# Side-chain changes in a minibinder against a Streptomycetaceae secreted protein

A tryptophan on a β-strand was the most distinctive residue of the site studied here, on a secreted protein from Streptomycetaceae. The starting design, a 67-residue minibinder, met this strand and the nearby loops with its second helix, a loop and its first two strands. All structures were predicted, and all binding outcomes came from a computational assessment of those interfaces, not from measurement.

Target sequence: MKLRSTLGACLGALTLVLSMTGSAQAAEGYFHYKYVDGWGQEQVVTLHDPQSGHCINLYAVGDDDGVPGYGPHNQTDTPVTVYLGANCEGASWRLKANGNPAKDTLELRSVRFGDPVG

Starting binder: QNFHYYTVKEIHRLLNLSEADYAQLKAVAEQDDDGQEFYVKAKGKTYRLIKKIKGNDVFFLVEVVGQ

Predicted structure:
Amino acid sequence: MKLRSTLGACLGALTLVLSMTGSAQAAEGYFHYKYVDGWGQEQVVTLHDPQSGHCINLYAVGDDDGVPGYGPHNQTDTPVTVYLGANCEGASWRLKANGNPAKDTLELRSVRFGDPVG
Amino acid sequence: QNFHYYTVKEIHRLLNLSEADYAQLKAVAEQDDDGQEFYVKAKGKTYRLIKKIKGNDVFFLVEVVGQ
Repeated sequence: MKLRSTLGACLGALTLVLSMTGSAQAAEGYFHYKYVDGWGQEQVVTLHDPQSGHCINLYAVGDDDGVPGYGPHNQTDTPVTVYLGANCEGASWRLKANGNPAKDTLELRSVRFGDPVG
Repeated sequence: QNFHYYTVKEIHRLLNLSEADYAQLKAVAEQDDDGQEFYVKAKGKTYRLIKKIKGNDVFFLVEVVGQ
């Protein structure tokens, strides 16, 4: 459950709202990416309502030594930064909210939804 | 404004990109979207590359992040 502290306003205590607003928000929708499994078959992985503001490692693909995922498709309401390395490291590219699928040449190992890293 | 536009090959040479970063930059250049930002670390700095499509050619503006 998302903890939006709008309920603090019901008691007239703005301080309660501020103390409860530190929770992360989810990007609403679906984020897809592909990988080739150990049998040589293309698989599609879907993240539903991924948490924004935090680095998400795509565990269906390996770390920096493994084969990356590819062809990301951001069907969430939130822009996403895709990273070539794990832990939101390495080269990165921003995909807009509700965009078209990227071509399969675009590779990734991790993502962060929300504002891009600086 | 006097912006200098760089090709993918020029960026590879000037920033001495790893083969993985160069391949990813080429993949970014192949996407249909315009005006998106590509970030890469090179030479101890983080570079922001802003994609511009001019006809059938793709170029990038290059900025150092935080400078």

Each variant was made from the current lead, initially the starting design, and compared with it. All residues numbered above 67 belong to the target, and the rest to the binder.

## 1. A20→I and Q24→D

Carrying A20→I and Q24→D, the binder was predicted to bind the target far less readily. In helix 2, A20 had grazed target L84, while Q24 had rested against L84 and hydrogen-bonded to the E107 backbone. The variant could not be placed reliably. Aspartate is shorter than glutamine and cannot normally donate a hydrogen bond, which may have mattered, but the changes were not separated.

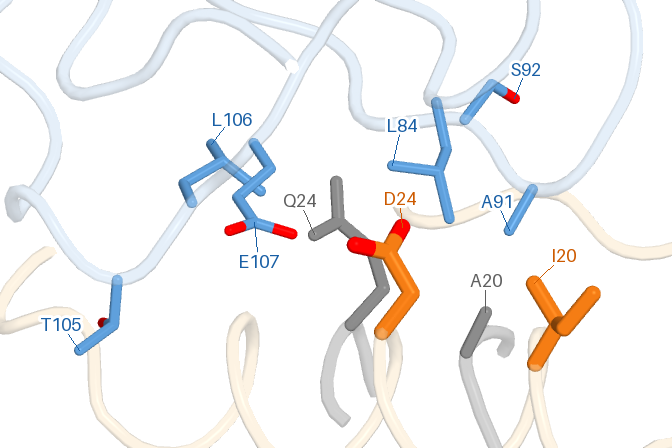
Q24→D and A20→I near target L84, L106 and E107, with old side chains in gray, new ones in orange and target residues in blue. Each close-up shows one of several predicted models, with close polar atoms joined by dashes; only those that persist from model to model count as bonds in the text.

## 2. A27→R

A27→R in the binder was expected to lower affinity sharply. The alanine's methyl group, on helix 2, had sat against target T105 and L106, and no dependable binding arrangement emerged with arginine. The helix probably lay too close to this target loop to admit a long, charged side chain.

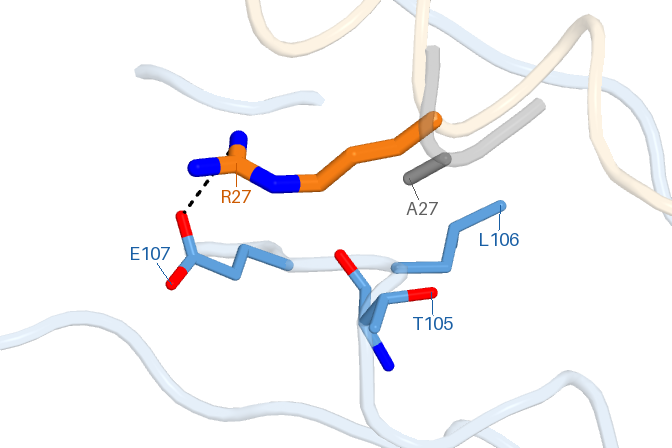
A27→R beside target T105, L106 and E107.

## 3. D32→Q and Q36→M

The pair D32→Q and Q36→M underperformed the current lead in predicted binding. Loop residue D32 had formed a salt bridge with target K103, and Q36, in strand 1, had leaned on W93. The variant's placement was uncertain. Neutral glutamine cannot form that salt bridge, although methionine could also have been responsible.

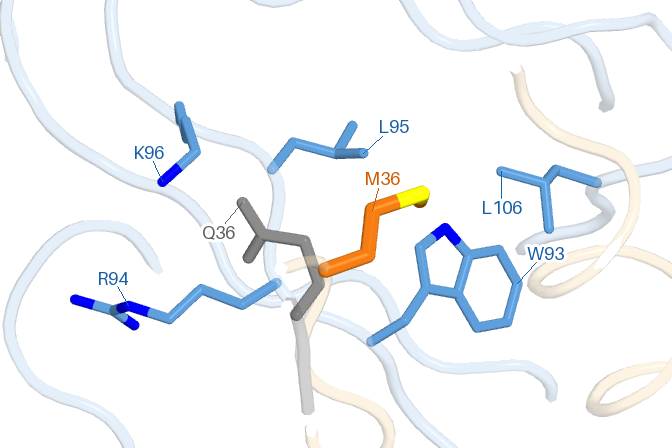
Q36→M near target W93, R94 and K96.

## 4. F38→Y

Against the current lead, the F38→Y variant was predicted to be a much weaker binder. F38, in strand 1, had covered target A91, S92 and W93, and the tyrosine version yielded no trustworthy complex. Tyrosine adds only a hydroxyl, suggesting that this snug, largely nonpolar spot lacked either room or a hydrogen-bond partner for it.

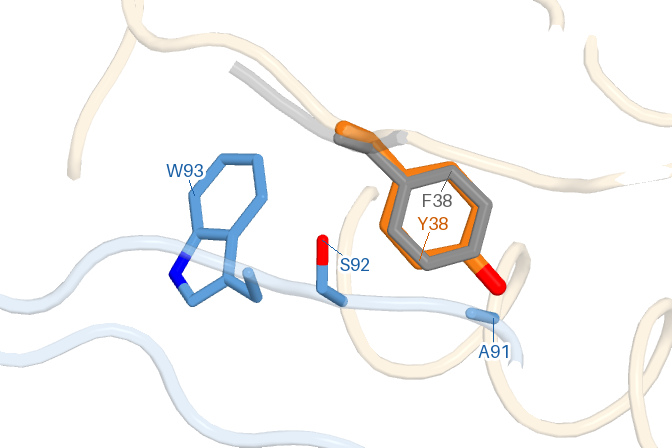
F38→Y alongside target A91, S92 and W93.

## 5. Y39→K

Swapping in Y39→K gave a stronger binder in the model, and this variant became the current lead. Both residues paired strand 1 with target S92 through a backbone-to-backbone hydrogen bond, which needs no particular side chain. Binder V40 gained contact with A91 while F38 lost contact with S92. The strand may have settled more favorably, but the contacts gave lysine itself no clear role.

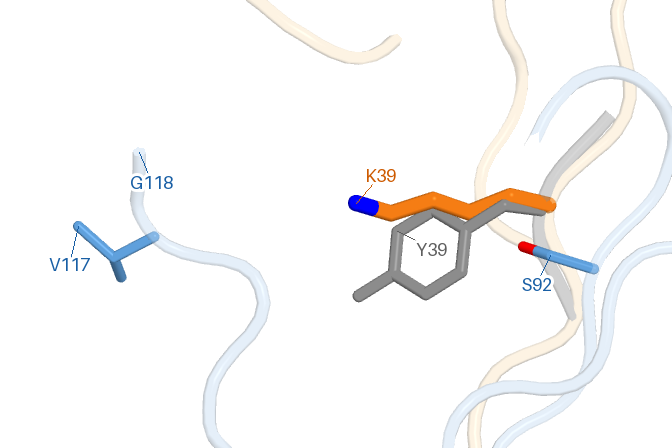
Y39→K near target S92, V117 and G118.

## 6. G35→D and Q36→S

Following G35→D and Q36→S, the complex showed improved predicted binding, and both changes were carried forward. Position 35 made no lasting target contact as either residue. Q36 had touched target W93 and K96, whereas serine kept W93 and added a hydrogen bond to the R94 backbone. A short polar side chain plausibly suited the close approach of the two strands, though the aspartate may have contributed too.

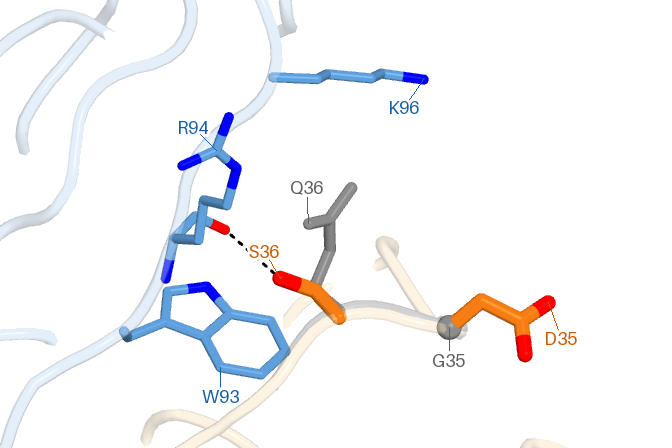
Q36→S and G35→D near target W93, R94 and K96.

## 7. E30→Q and Q31→H

With E30→Q and Q31→H, the binder was modelled as binding much less readily. E30, at the end of helix 2, had hydrogen-bonded to target T105 and, through its own backbone, to K103; glutamine merely touched K103. Q31 had contacted A102 and L106 and hydrogen-bonded to the K103 backbone, whereas histidine lay against L95 and A102.

Binder D32 gained a hydrogen bond to target N100, and Q24 lost contact with L84. The new contacts apparently did not replace the polar grip on K103 and T105.

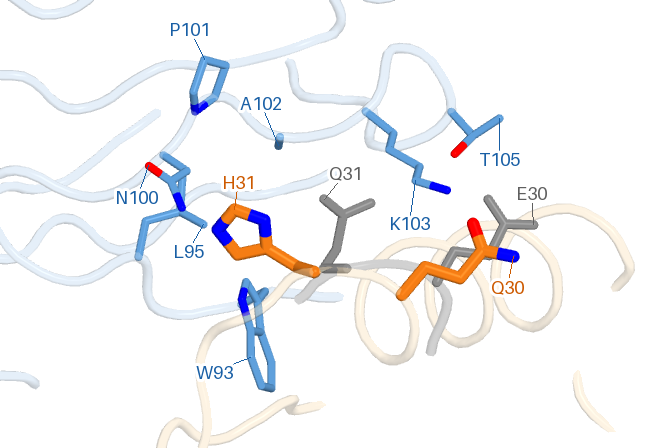
Q31→H and E30→Q with target L95, N100, A102, K103 and T105.

## 8. S36→Y

S36→Y was expected to reduce affinity substantially. Serine had contacted target W93 and hydrogen-bonded to the R94 backbone, but tyrosine only brushed W93 and lacked that bond. Its hydroxyl sits at the far end of a bulky ring, probably too distant from the binder's strand to do the same job.

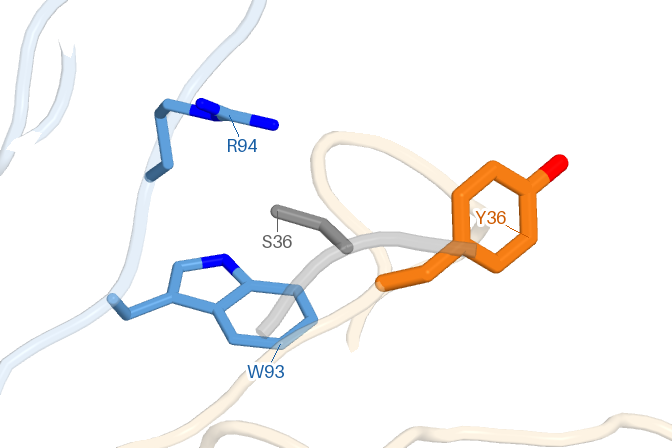
S36→Y beside target W93 and R94.

## 9. K51→Q

K51→Q left the binder's predicted binding far behind that of the current lead. K51 had reached from strand 2 to lie against target W93, whereas glutamine made no persistent contact, and binder S36 also lost its bond to R94. Lysine offers a long aliphatic stem and a positive charge, both suited to an indole ring, and either may explain the difference.

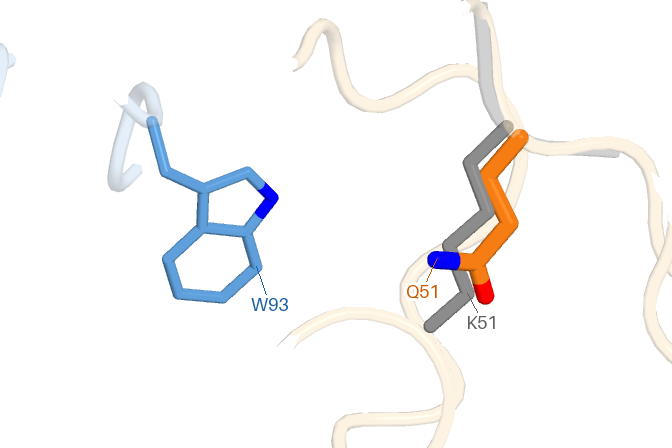
K51→Q next to target W93.

## 10. A27→T and D33→E

The variant with A27→T and D33→E was computed to be a far weaker binder than the current lead. Threonine kept alanine's contacts with target T105 and L106 and added hydrogen bonds to T105, including its backbone. In the binder loop, D33 had skimmed W93 and K96, while glutamate settled against K96.

Binder E37 gained backbone pairing with target R94, but E30 lost its bond to T105. Threonine may have displaced E30, although the added contacts made so large a decline hard to explain.

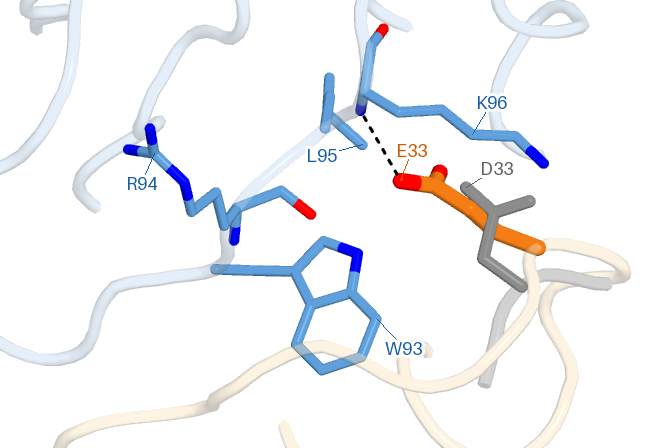
D33→E near target W93, R94, L95 and K96.

## 11. A27→G and K39→R

Swapping in A27→G and K39→R left an about equally good binder by prediction, and the current lead was retained. Glycine gave up target L106 and only grazed T105, while binder E30 and Q31 gained contacts with T105, perhaps compensating. Arginine kept the backbone pairing with S92 and hydrogen-bonded to the V117 backbone, where lysine had used that of G118. The two long, basic residues appeared to play similar roles.

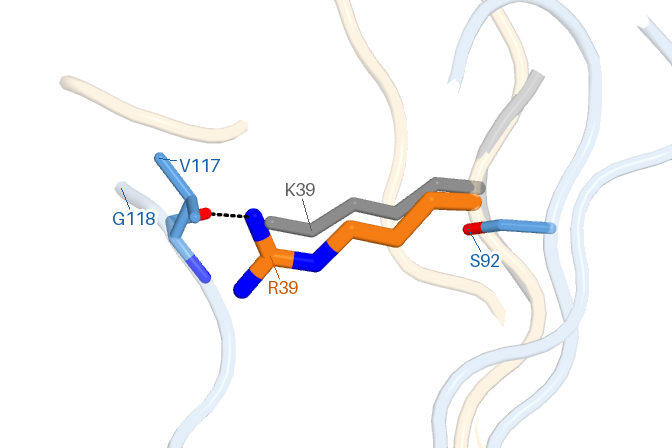
K39→R with target S92, V117 and G118.

## 12. E30→Y and E37→P

After E30→Y and E37→P, the modelled complex showed severely impaired binding. E30 had hydrogen-bonded to target K103 and T105, while E37, in strand 1, had lightly touched S92, W93, R94 and P116. The variant had no well-defined position on the target. Tyrosine might have crowded the target loop, and proline, lacking a backbone NH, might have disrupted the binder's strand.

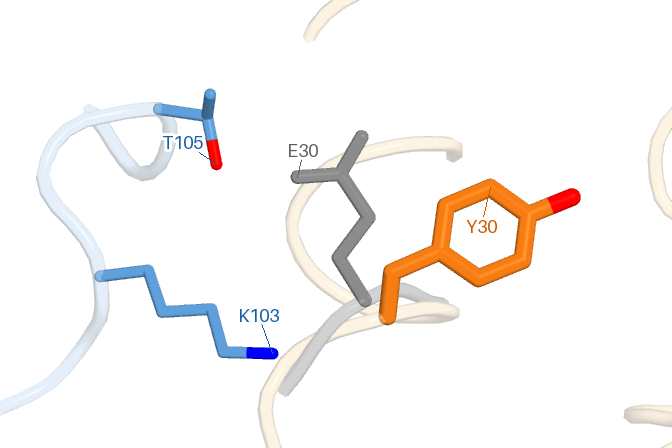
E30→Y near target K103 and T105, with the variant superimposed on the earlier design's pose.

## 13. S36→V and F38→L

Bearing S36→V and F38→L, the binder was predicted to engage the target far less readily. S36 and F38 had both contacted target W93, with S36 also bonded to the R94 backbone and F38 touching A91. No reliable complex was obtained. Valine lacks serine's hydroxyl and leucine lacks phenylalanine's flat ring, so either change could have loosened the fit.

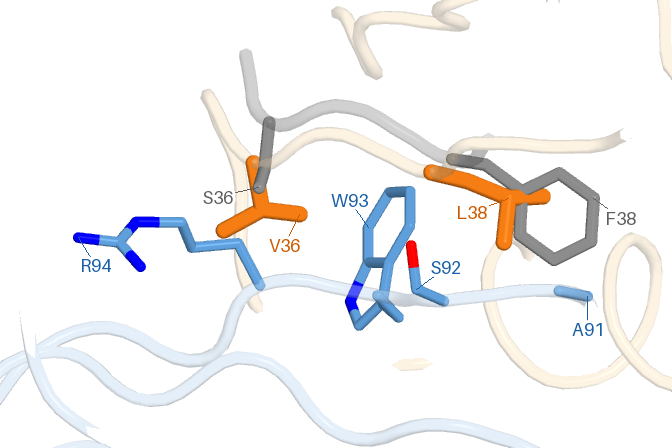
F38→L and S36→V along target A91, S92, W93 and R94.

## 14. D21→Q and E37→D

D21→Q and E37→D together were expected to lower affinity. D21, in helix 2, had made glancing contact with target L84 and A91, which glutamine did not sustain. Aspartate at 37 still skimmed S92, W93 and R94 but no longer reached P116, and binder E30 gained contact with T105. These small shifts did not clearly account for the result.

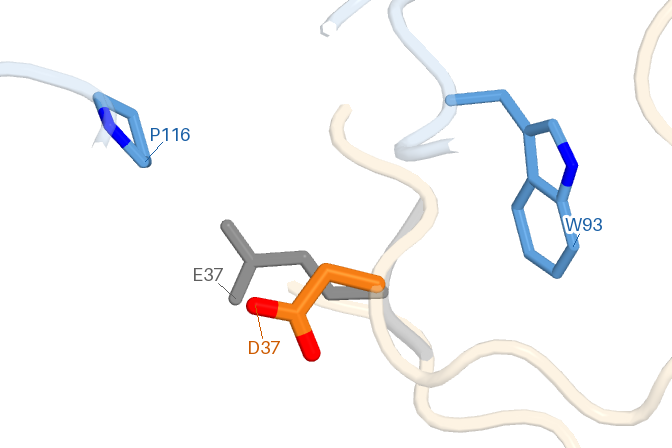
E37→D near target W93 and P116.

## 15. Q24→Y

Q24→Y outperformed the current lead in predicted binding and was carried forward. Tyrosine kept glutamine's contacts with target L84 and E107, including the hydrogen bond to the E107 backbone, and extended to A91, S92 and L106. The ring probably filled a mostly nonpolar hollow while preserving a polar anchor.

Elsewhere, binder Q31 gained a hydrogen bond to target T105, the D34 backbone bonded to K96, and E37 paired with the R94 backbone. A27 lost contact with L106.

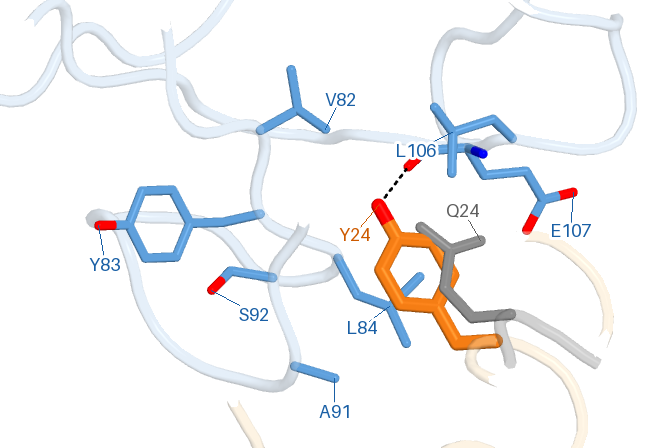
Q24→Y among target L84, A91, S92, L106 and E107.

## 16. Q31→F

Relative to the current lead, the Q31→F variant was predicted to be a far weaker binder. Q31 had hydrogen-bonded to target T105 and the K103 backbone while resting against K103 and L106. The variant could not be positioned with confidence. Phenylalanine's side chain cannot form these hydrogen bonds, and, as with histidine earlier, a ring seemed a poor substitute for the flexible amide.

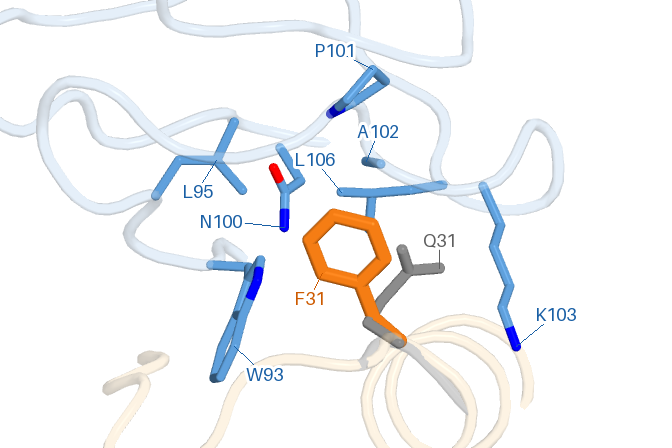
Q31→F near target A102, K103 and L106, with the variant superimposed on the earlier design's pose.

## The final design and what the target favored

The best design overall was variant 15, which combined Q24→Y, G35→D, Q36→S and Y39→K. It was predicted to bind far better than the starting design, and its interface was modelled with confidence.

Final binder: QNFHYYTVKEIHRLLNLSEADYAYLKAVAEQDDDDSEFKVKAKGKTYRLIKKIKGNDVFFLVEVVGQ

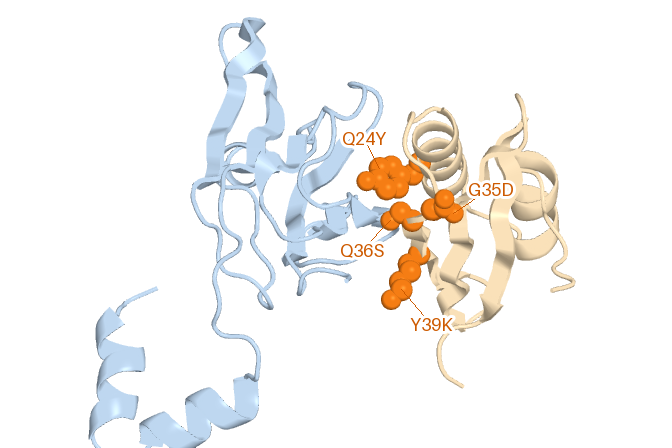
The final complex, with the target in pale blue, the binder in pale orange and side chains that differ from the start as orange spheres.

Around target W93, the predictions favored binder F38, K51 and a small polar serine at 36, with V28 also in contact but untested. Tyrosine at 36 or 38 and glutamine at 51 were each strongly disfavored. Strand 1 paired with target S92 and R94 through the backbones of residues 39 and 37, which argues against proline there. Lysine, and probably arginine, suited position 39.

On helix 2, the predictions favored a large aromatic with a hydrogen-bonding group at 24, between target L84 and L106, but a small residue at 27, opposite T105. Along target K103 and T105, they favored keeping the polar run of E30, Q31 and D32, although only position 31 was tested alone. Rings at 30 or 31, long or branched side chains at 27, and loss of the charge at 32 all accompanied weaker predicted binding and are best avoided.